Researcher: The target is a bacterial MarR family transcriptional regulator.

Target sequence: MPVDVQALAQLFARAPFSHPTEASGFLLWRVAHRYQRDIDRACAAVDLTHLQFITLLLSGWLGRAGAIVSQVELAATSGIHPMQLSQVLKALEQKALVERPRNPADSRRKQVQLTAAGVHALTQAIPLAEAAQRQFFEGVADQPQLHPLLLQVVSSWPDEV

Starting minibinder: SDDRFDDLYRQFLSLSRGKVSVDEYRRELNRFRAQAPDVLEEYLDDNDDLDDDDREDFKDFVADMLDIGQERYEEYKAAVAAAQQ

In silico complex, binder last:
């Protein structure tokens, strides 16, 4: 069952690009997969996955001034699907890095709180993740130009908070 | 039902974004509130591999969306009233 090379040639003669690397979506896919791998490796040194690290980081950030952090707010801010976030939080709870106590003002509602161990793990993970990120972008001369373009994309989403 | 839950969640996220009248926001919140129990029940029925803890987490998540949605509506209403003074 050999491939029809003539059909392939006709297909790609009409493509909007002369090479796949001219497609921004393909580049984004390549960048995201390599970034995920590199951050996972850095976080593994402190026994965290990338998603566990993001969840700890955003939980700490959202609660930094004493505000009550909900799973809904955490899902909305992180972009992690609610089912996935529930599983990540269960894993972090099993590691004793977070707790999910009921809100004292409304016992129907749960919070997400870092434990002392969770704060410690996050404190160790942040410099490792930062170093991995610096290394990942080391070859990019105009790194400051990248940030506003990424922010522009994320800010354009109708469901972005 | 996974699609319906995702639509409900996106609907919730959109509640906080509108530059709409207070009455339009209230109608959107009421529409969301009316849908949420059936969407939750259908999701839990369609996902029979969830253990009891997972099921309770989803019930809590939907309850939190309802409570936060109401709180955001009250804040929005107050902000609009303040801006009109």
């Amino acid at each position: 069952m050999p491939v029809d090379v003539q059909a392939l040639a006709q297909l790609f003669a009409r493509a909007p690009f002369s090479h796949p690397t001219e497609a921004s979506g393909f580049l984004l896919w390549r960048v995201a997969h390599r970034y995920q791998r590199d951050i996972d490796r850095a976080c593994a040194a402190v026994d965290l996955t990338h998603l566990q690290f993001i969840t700890l980081l955003l939980s700490g950030w959202l609660g930094r001034a004493g505000a009550i952090v909900s799973q809904v707010e955490l899902a909305a801010t992180s972009g992690i699907h609610p089912m996935q976030l529930s599983q990540v939080l269960k894993a972090l709870e099993q590691k004793a890095l977070v707790e999910r106590p009921r809100n004292p003002a409304d016992s129907r509602r749960k919070q997400v709180q870092l434990t002392a161990a969770g704060v410690h793990a996050l404190t160790q993970a942040i410099p490792l993740a930062e170093a991995a990120q610096r290394q990942f972008f080391e070859g990019v001369a105009d790194q400051p130009q990248l940030h506003p373009l990424l922010l522009q994309v994320v800010s354009s989403w109708p469901d972005e908070v | 039902s996974d699609d319906r839950f995702d639509d409900l969640y996106r609907q919730f996220l959109s509640l906080s974004r509108g530059k709409v009248s207070v009455d339009e926001y209230r109608r959107e919140l009421n529409r969301f509130r009316a849908q949420a129990p059936d969407v939750l029940e259908e999701y839990l029925d369609d996902n029979d591999d969830l253990d009891d803890d997972d099921r309770e987490d989803f019930k809590d998540f939907v309850a939190d969306m309802l409570d936060i949605g109401q709180e955001r509506y009250e804040e929005y209403k107050a902000a609009v009233a303040a801006a009109q003074q």

All structures, and every verdict on whether an edit helps binding, are computed rather than measured.

How does the binder fare with Arg10→Tyr/Leu13→Ile/Tyr43→Met/Leu50→Met?

Modeller: It comes out behind in the prediction. In helix 1, Ile13 keeps the target's Asp159 but loses Ala76, while Tyr10, like the arginine, only grazes the target. Met43 still meets the target's Met83, but Met50 in the loop hardly does. Looser packing may be the cost, so the starting design stays the baseline.

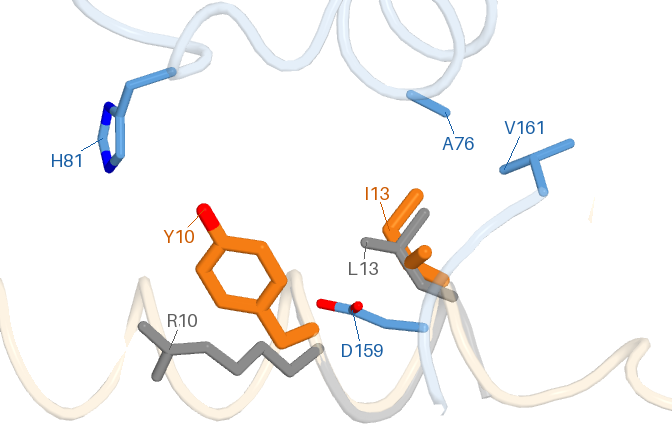
Leu13→Ile and Arg10→Tyr with target Ala76, His81, Asp159 and Val161; old side chains are gray, new ones orange and target residues blue. Dashes in these pictures mark polar contacts in a single prediction; the text follows the consensus of the predictions, so the two can differ.

Researcher: What about Asp6→Ser/Arg17→Gly/Met65→Phe/Gly69→Leu?

Modeller: That is predicted to impair binding severely. Arg17 hydrogen-bonds to the target's backbone at Pro158 and Glu160, and glycine, with no side chain, loses that hold. This is the likeliest cause, since Ser6 and Phe65 keep their partners and position 69 makes no lasting contact either way.

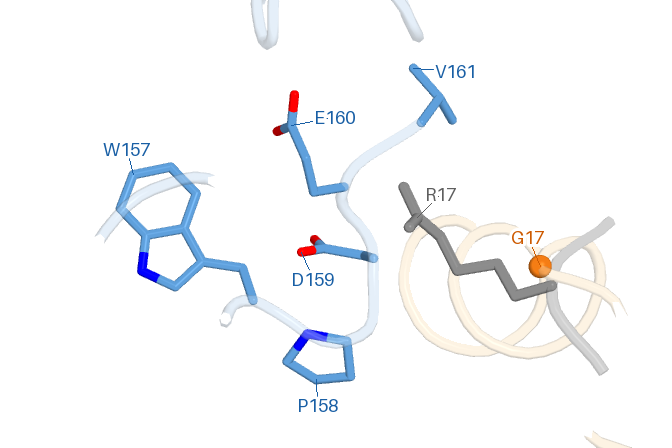
Arg17→Gly with target residues Trp157 through Val161.

Researcher: And Ser14→Ile/Asp53→Glu?

Modeller: The pair is computed to be favorable and becomes the baseline. Where serine only brushes the target's Pro158, the larger, hydrophobic Ile14 packs against it and Asp159. In helix 3, the longer Glu53 forms salt bridges with the target's Lys90 and Arg100, though it also nears the like-charged Glu93. Either edit could supply the gain.

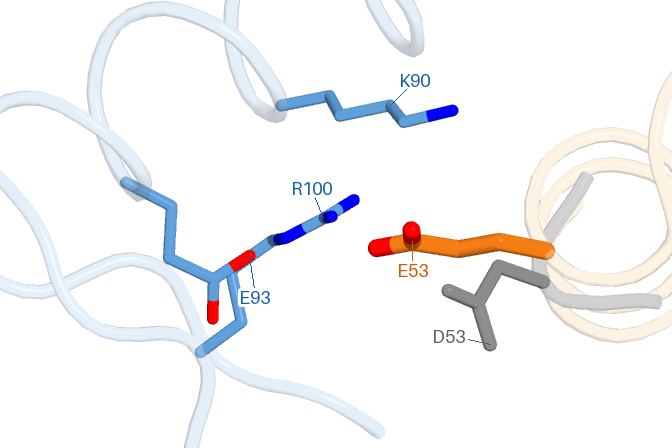
Asp53→Glu with target Lys90, Glu93 and Arg100.

Researcher: How does Asp2→Asn/Glu53→Gln/Ile68→Glu/Gln70→Glu compare?

Modeller: It comes out ahead in the prediction and is the new baseline. Glu68 keeps isoleucine's contact with the target's Val72, adding a hydrogen bond to Ser70 and a salt bridge to Arg109. Neutral Gln53 gives up its salt bridges but still rests on the target's Lys90, without the like-charge pairing with Glu93. Both changes plausibly help; binder positions 2 and 70 make no steady contact.

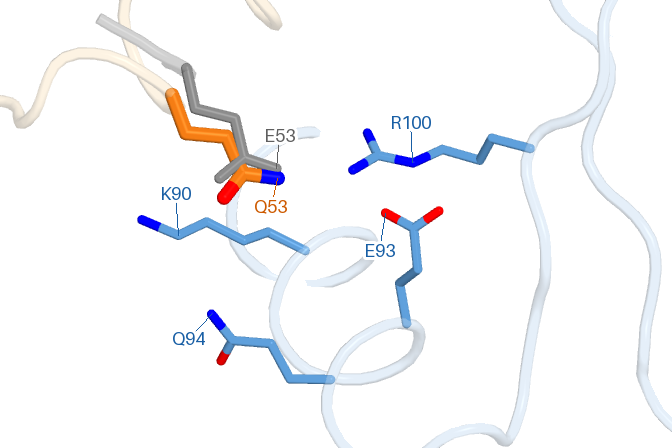
Glu53→Gln with target Lys90, Glu93, Gln94 and Arg100.

Researcher: What happens with Phe5→His/Leu13→Ala?

Modeller: The computed effect is strongly unfavorable. Phe5 lies against the target's His81 and Pro82, whereas the more polar histidine moves to Met83. Small Ala13 no longer reaches the target's Ala76, and the binder's Arg17 loses backbone bonds to Trp157 and Pro158. Helix 1 appears to settle differently.

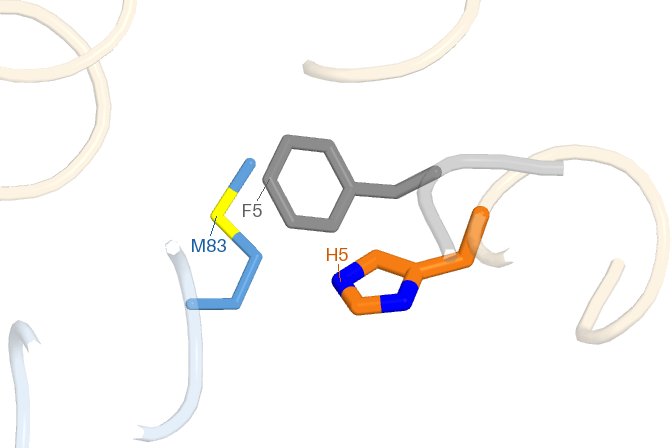
Phe5→His with target Met83, the old binder laid onto the new pose.

Researcher: And Phe5→Trp/Ile14→Leu?

Modeller: This falls behind in the prediction. Leu14 preserves isoleucine's contacts, but Trp5 keeps only the target's Pro82, losing His81, and the binder's Phe12 leaves Val72. The larger ring may fit less well, though the edits aren't tested separately.

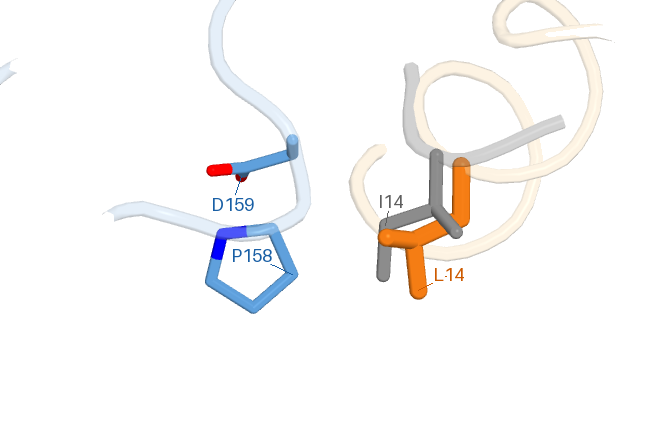
Ile14→Leu with target Pro158 and Asp159.

Researcher: What does Phe5→Leu/Tyr9→Val/Phe12→Arg/Gln53→Thr do?

Modeller: It is computed to be highly unfavorable, and no reliable bound arrangement emerges. It removes three helix 1 rings that cover the target's His81, Pro82 and Val72, and shortens the side chain facing Lys90. Losing so much aromatic packing is a plausible cause, but there are no new contacts to check.

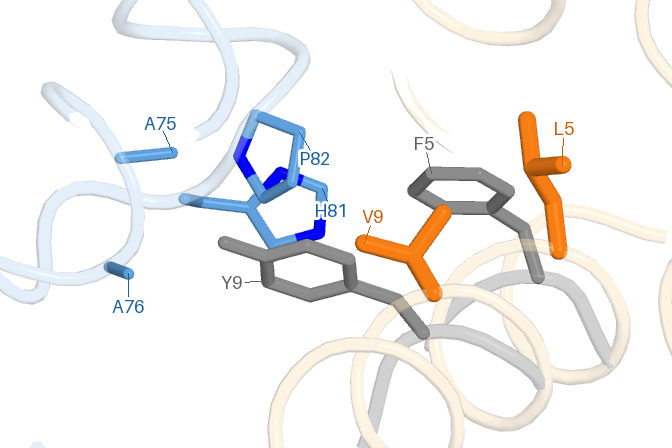
Phe5→Leu and Tyr9→Val with target Ala75, Ala76, His81 and Pro82.

Researcher: How about Ile14→Val/Gln53→Asn/Asp64→Glu/Glu71→Asp?

Modeller: Conservative as these are, they come out far behind in the prediction. Val14 and Asp71 keep their partners, but the shorter Asn53 scarcely reaches the target's Lys90. Glu64 trades a hydrogen bond with the target's Gln71 for one to the Lys110 backbone, and the binder's Phe12, Tyr43 and Phe58 each lose a contact. Side-chain length seems to matter even at constant charge.

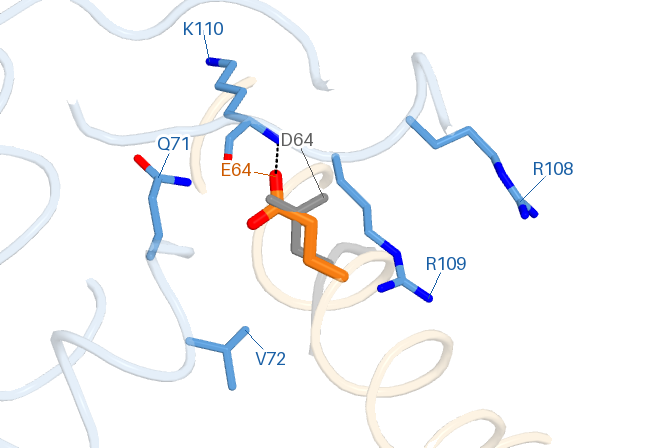
Asp64→Glu with target Gln71, Val72, Arg108, Arg109 and Lys110.

Researcher: And Phe5→Arg/Leu50→Ile?

Modeller: Binding is predicted to be greatly impaired. Arg5 touches the target's His81 and Met83 but leaves Pro82, whose nonpolar ring probably suits phenylalanine better. Ile50, branched closer to the backbone than leucine, loses the target's Met83.

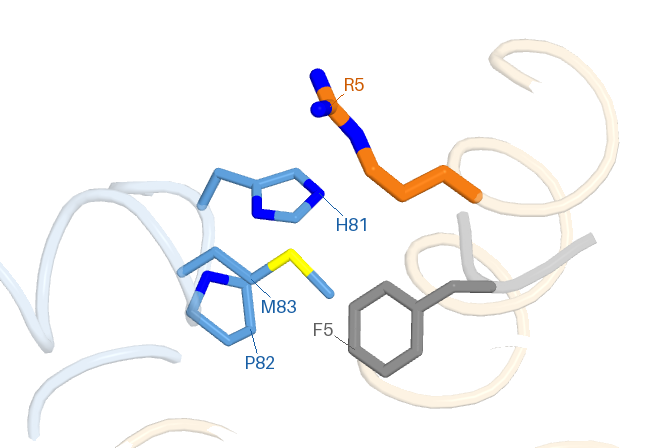
Phe5→Arg with target His81, Pro82 and Met83.

Researcher: Where does Tyr9→Leu/Gln53→Asn land?

Modeller: Far behind the baseline in the prediction. Leu9 still touches the target's Pro82, but the binder's Phe5, Leu13 and Ile14 all shed contacts, suggesting that tyrosine helps seat helix 1. Asn53 again falls short of packing on the target's Lys90, so either edit may be responsible.

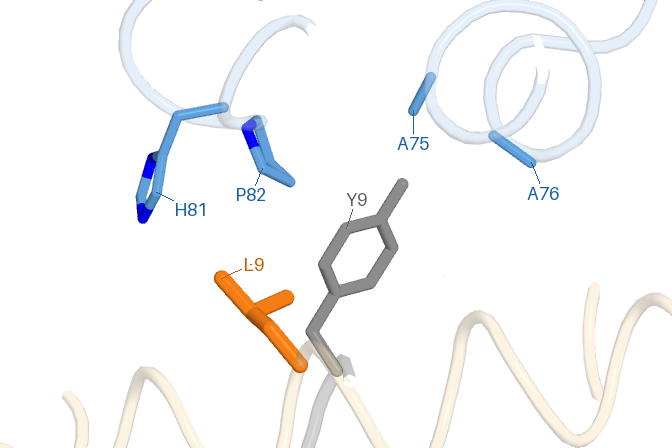
Tyr9→Leu with target Ala75, Ala76, His81 and Pro82.

Researcher: What about Phe58→Met/Asp60→His?

Modeller: That is computed to be unfavorable. Met58 retains the ring's contacts with the target's Pro82 and Met83. His60, however, loses aspartate's salt bridge to the target's Lys110, and a mostly neutral side chain probably suits this basic loop less well.

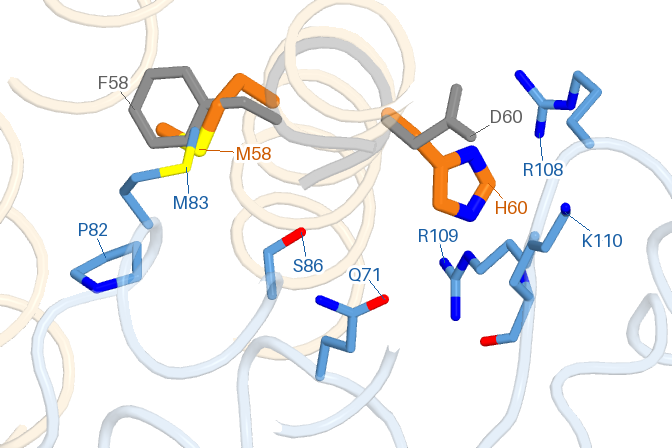
Phe58→Met and Asp60→His with target Pro82, Met83 and Arg108 through Lys110.

Researcher: And Phe5→Leu/Arg17→Glu/Asp64→His/Met65→Trp?

Modeller: These are predicted to impair binding sharply, leaving no dependable pose. Glu17 cannot donate arginine's hydrogen bonds and could repel the target's Asp159 and Glu160. The set also removes the binder's Phe5 ring and an acid beside the target's Arg109, and adds bulk near Val72, so no single cause can be assigned.

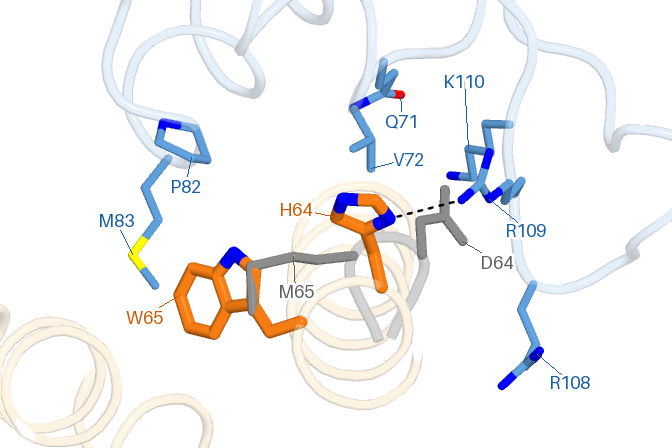
Asp64→His and Met65→Trp with target Gln71, Val72 and Arg108 through Lys110.

Researcher: How does Arg10→Tyr/Asp51→Glu/Asp57→Ser/Phe58→Met fare?

Modeller: The prediction puts it far behind. Tyr10 loses the salt bridge that arginine makes in this baseline with the target's Asp159, and Ser57 loses the one with Arg100. Glu51 and Met58 keep their partners, so the missing charge pairs are the likelier explanation.

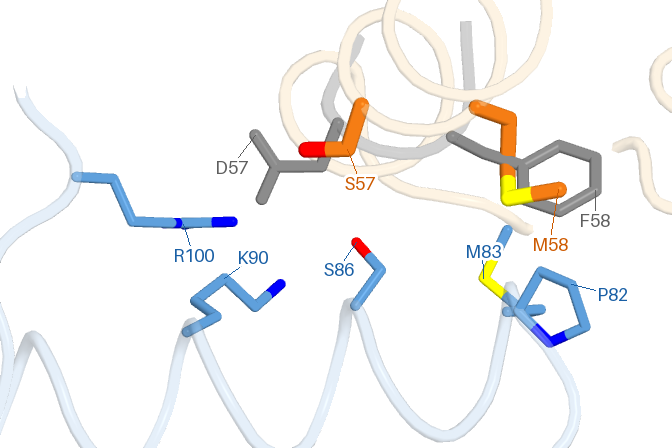
Phe58→Met and Asp57→Ser with target Pro82, Met83, Ser86, Lys90 and Arg100.

Researcher: And Ile14→Asn/Gln53→Glu/Asp57→Thr/Phe58→Lys?

Modeller: The computed result is very unfavorable, with no trustworthy placement of the binder. Lys58 puts a charge where a ring covered the target's Pro82 and Met83, Asn14 replaces nonpolar packing on Pro158, and Thr57 removes an acid facing Arg100. These are likelier culprits than Glu53, which an earlier baseline accommodates.

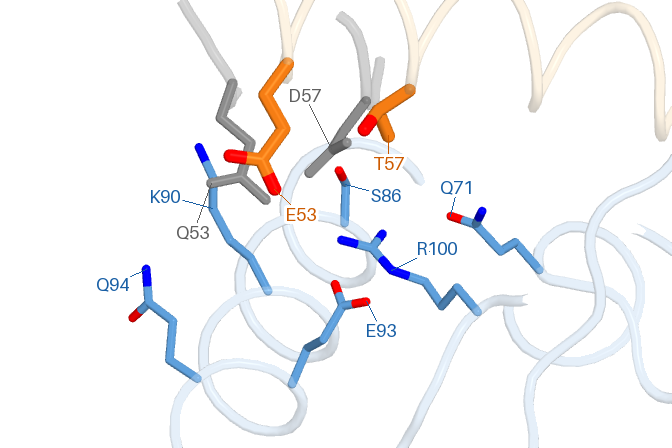
Gln53→Glu and Asp57→Thr with target Ser86, Lys90, Glu93 and Arg100.

Researcher: What does Phe5→Ile/Phe12→Leu give?

Modeller: A large predicted impairment of binding. Ile5 keeps the target's His81 but not Pro82, and Leu12 loses Val72. The binder's Tyr43, Leu50 and Phe58 also lose contacts around the target's His81 to Met83. Hydrophobicity alone seems insufficient without the rings' size and shape.

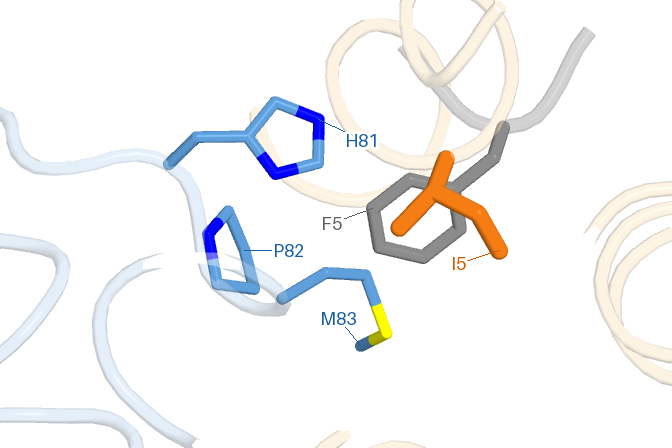
Phe5→Ile with target His81, Pro82 and Met83.

Researcher: Which design is best overall?

Modeller: The baseline from the fourth trial, carrying Asp2→Asn/Ser14→Ile/Asp53→Gln/Ile68→Glu/Gln70→Glu. It comes out far ahead of the start in the prediction, with a confidently modelled interface.

Final sequence: SNDRFDDLYRQFLILSRGKVSVDEYRRELNRFRAQAPDVLEEYLDDNDDLDDQDREDFKDFVADMLDEGEERYEEYKAAVAAAQQ

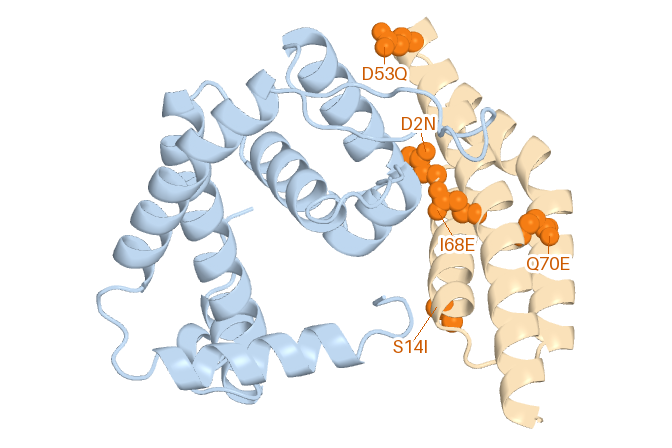
The final complex, target pale blue and binder pale orange, with side chains that differ from the start as orange spheres.

Researcher: So what does this target want from a binder?

Modeller: The predictions favor an aromatic core: binder Phe5, Tyr9, Phe12, Tyr43, Phe58 and Phe61 over the target's Val72 and His81 to Met83, flanked by Leu13 and Leu50. Along the target's C-terminal tail, they favor hydrophobic Ile14, Arg10 opposite Asp159, and Arg17 bonding to the backbone.

The target's Lys90, Arg100 and Arg108 to Lys110 are best met by acids at binder positions 51, 54, 57, 60, 64, 67, 68 and 71. At 53, near the target's Glu93, the best design has a long, neutral glutamine.

Because edits always come in groups, individual preferences are inferences. The predictions argue against resizing or charging the core rings, replacing Arg17, shortening Gln53, and neutralizing the acids at 57 and 60.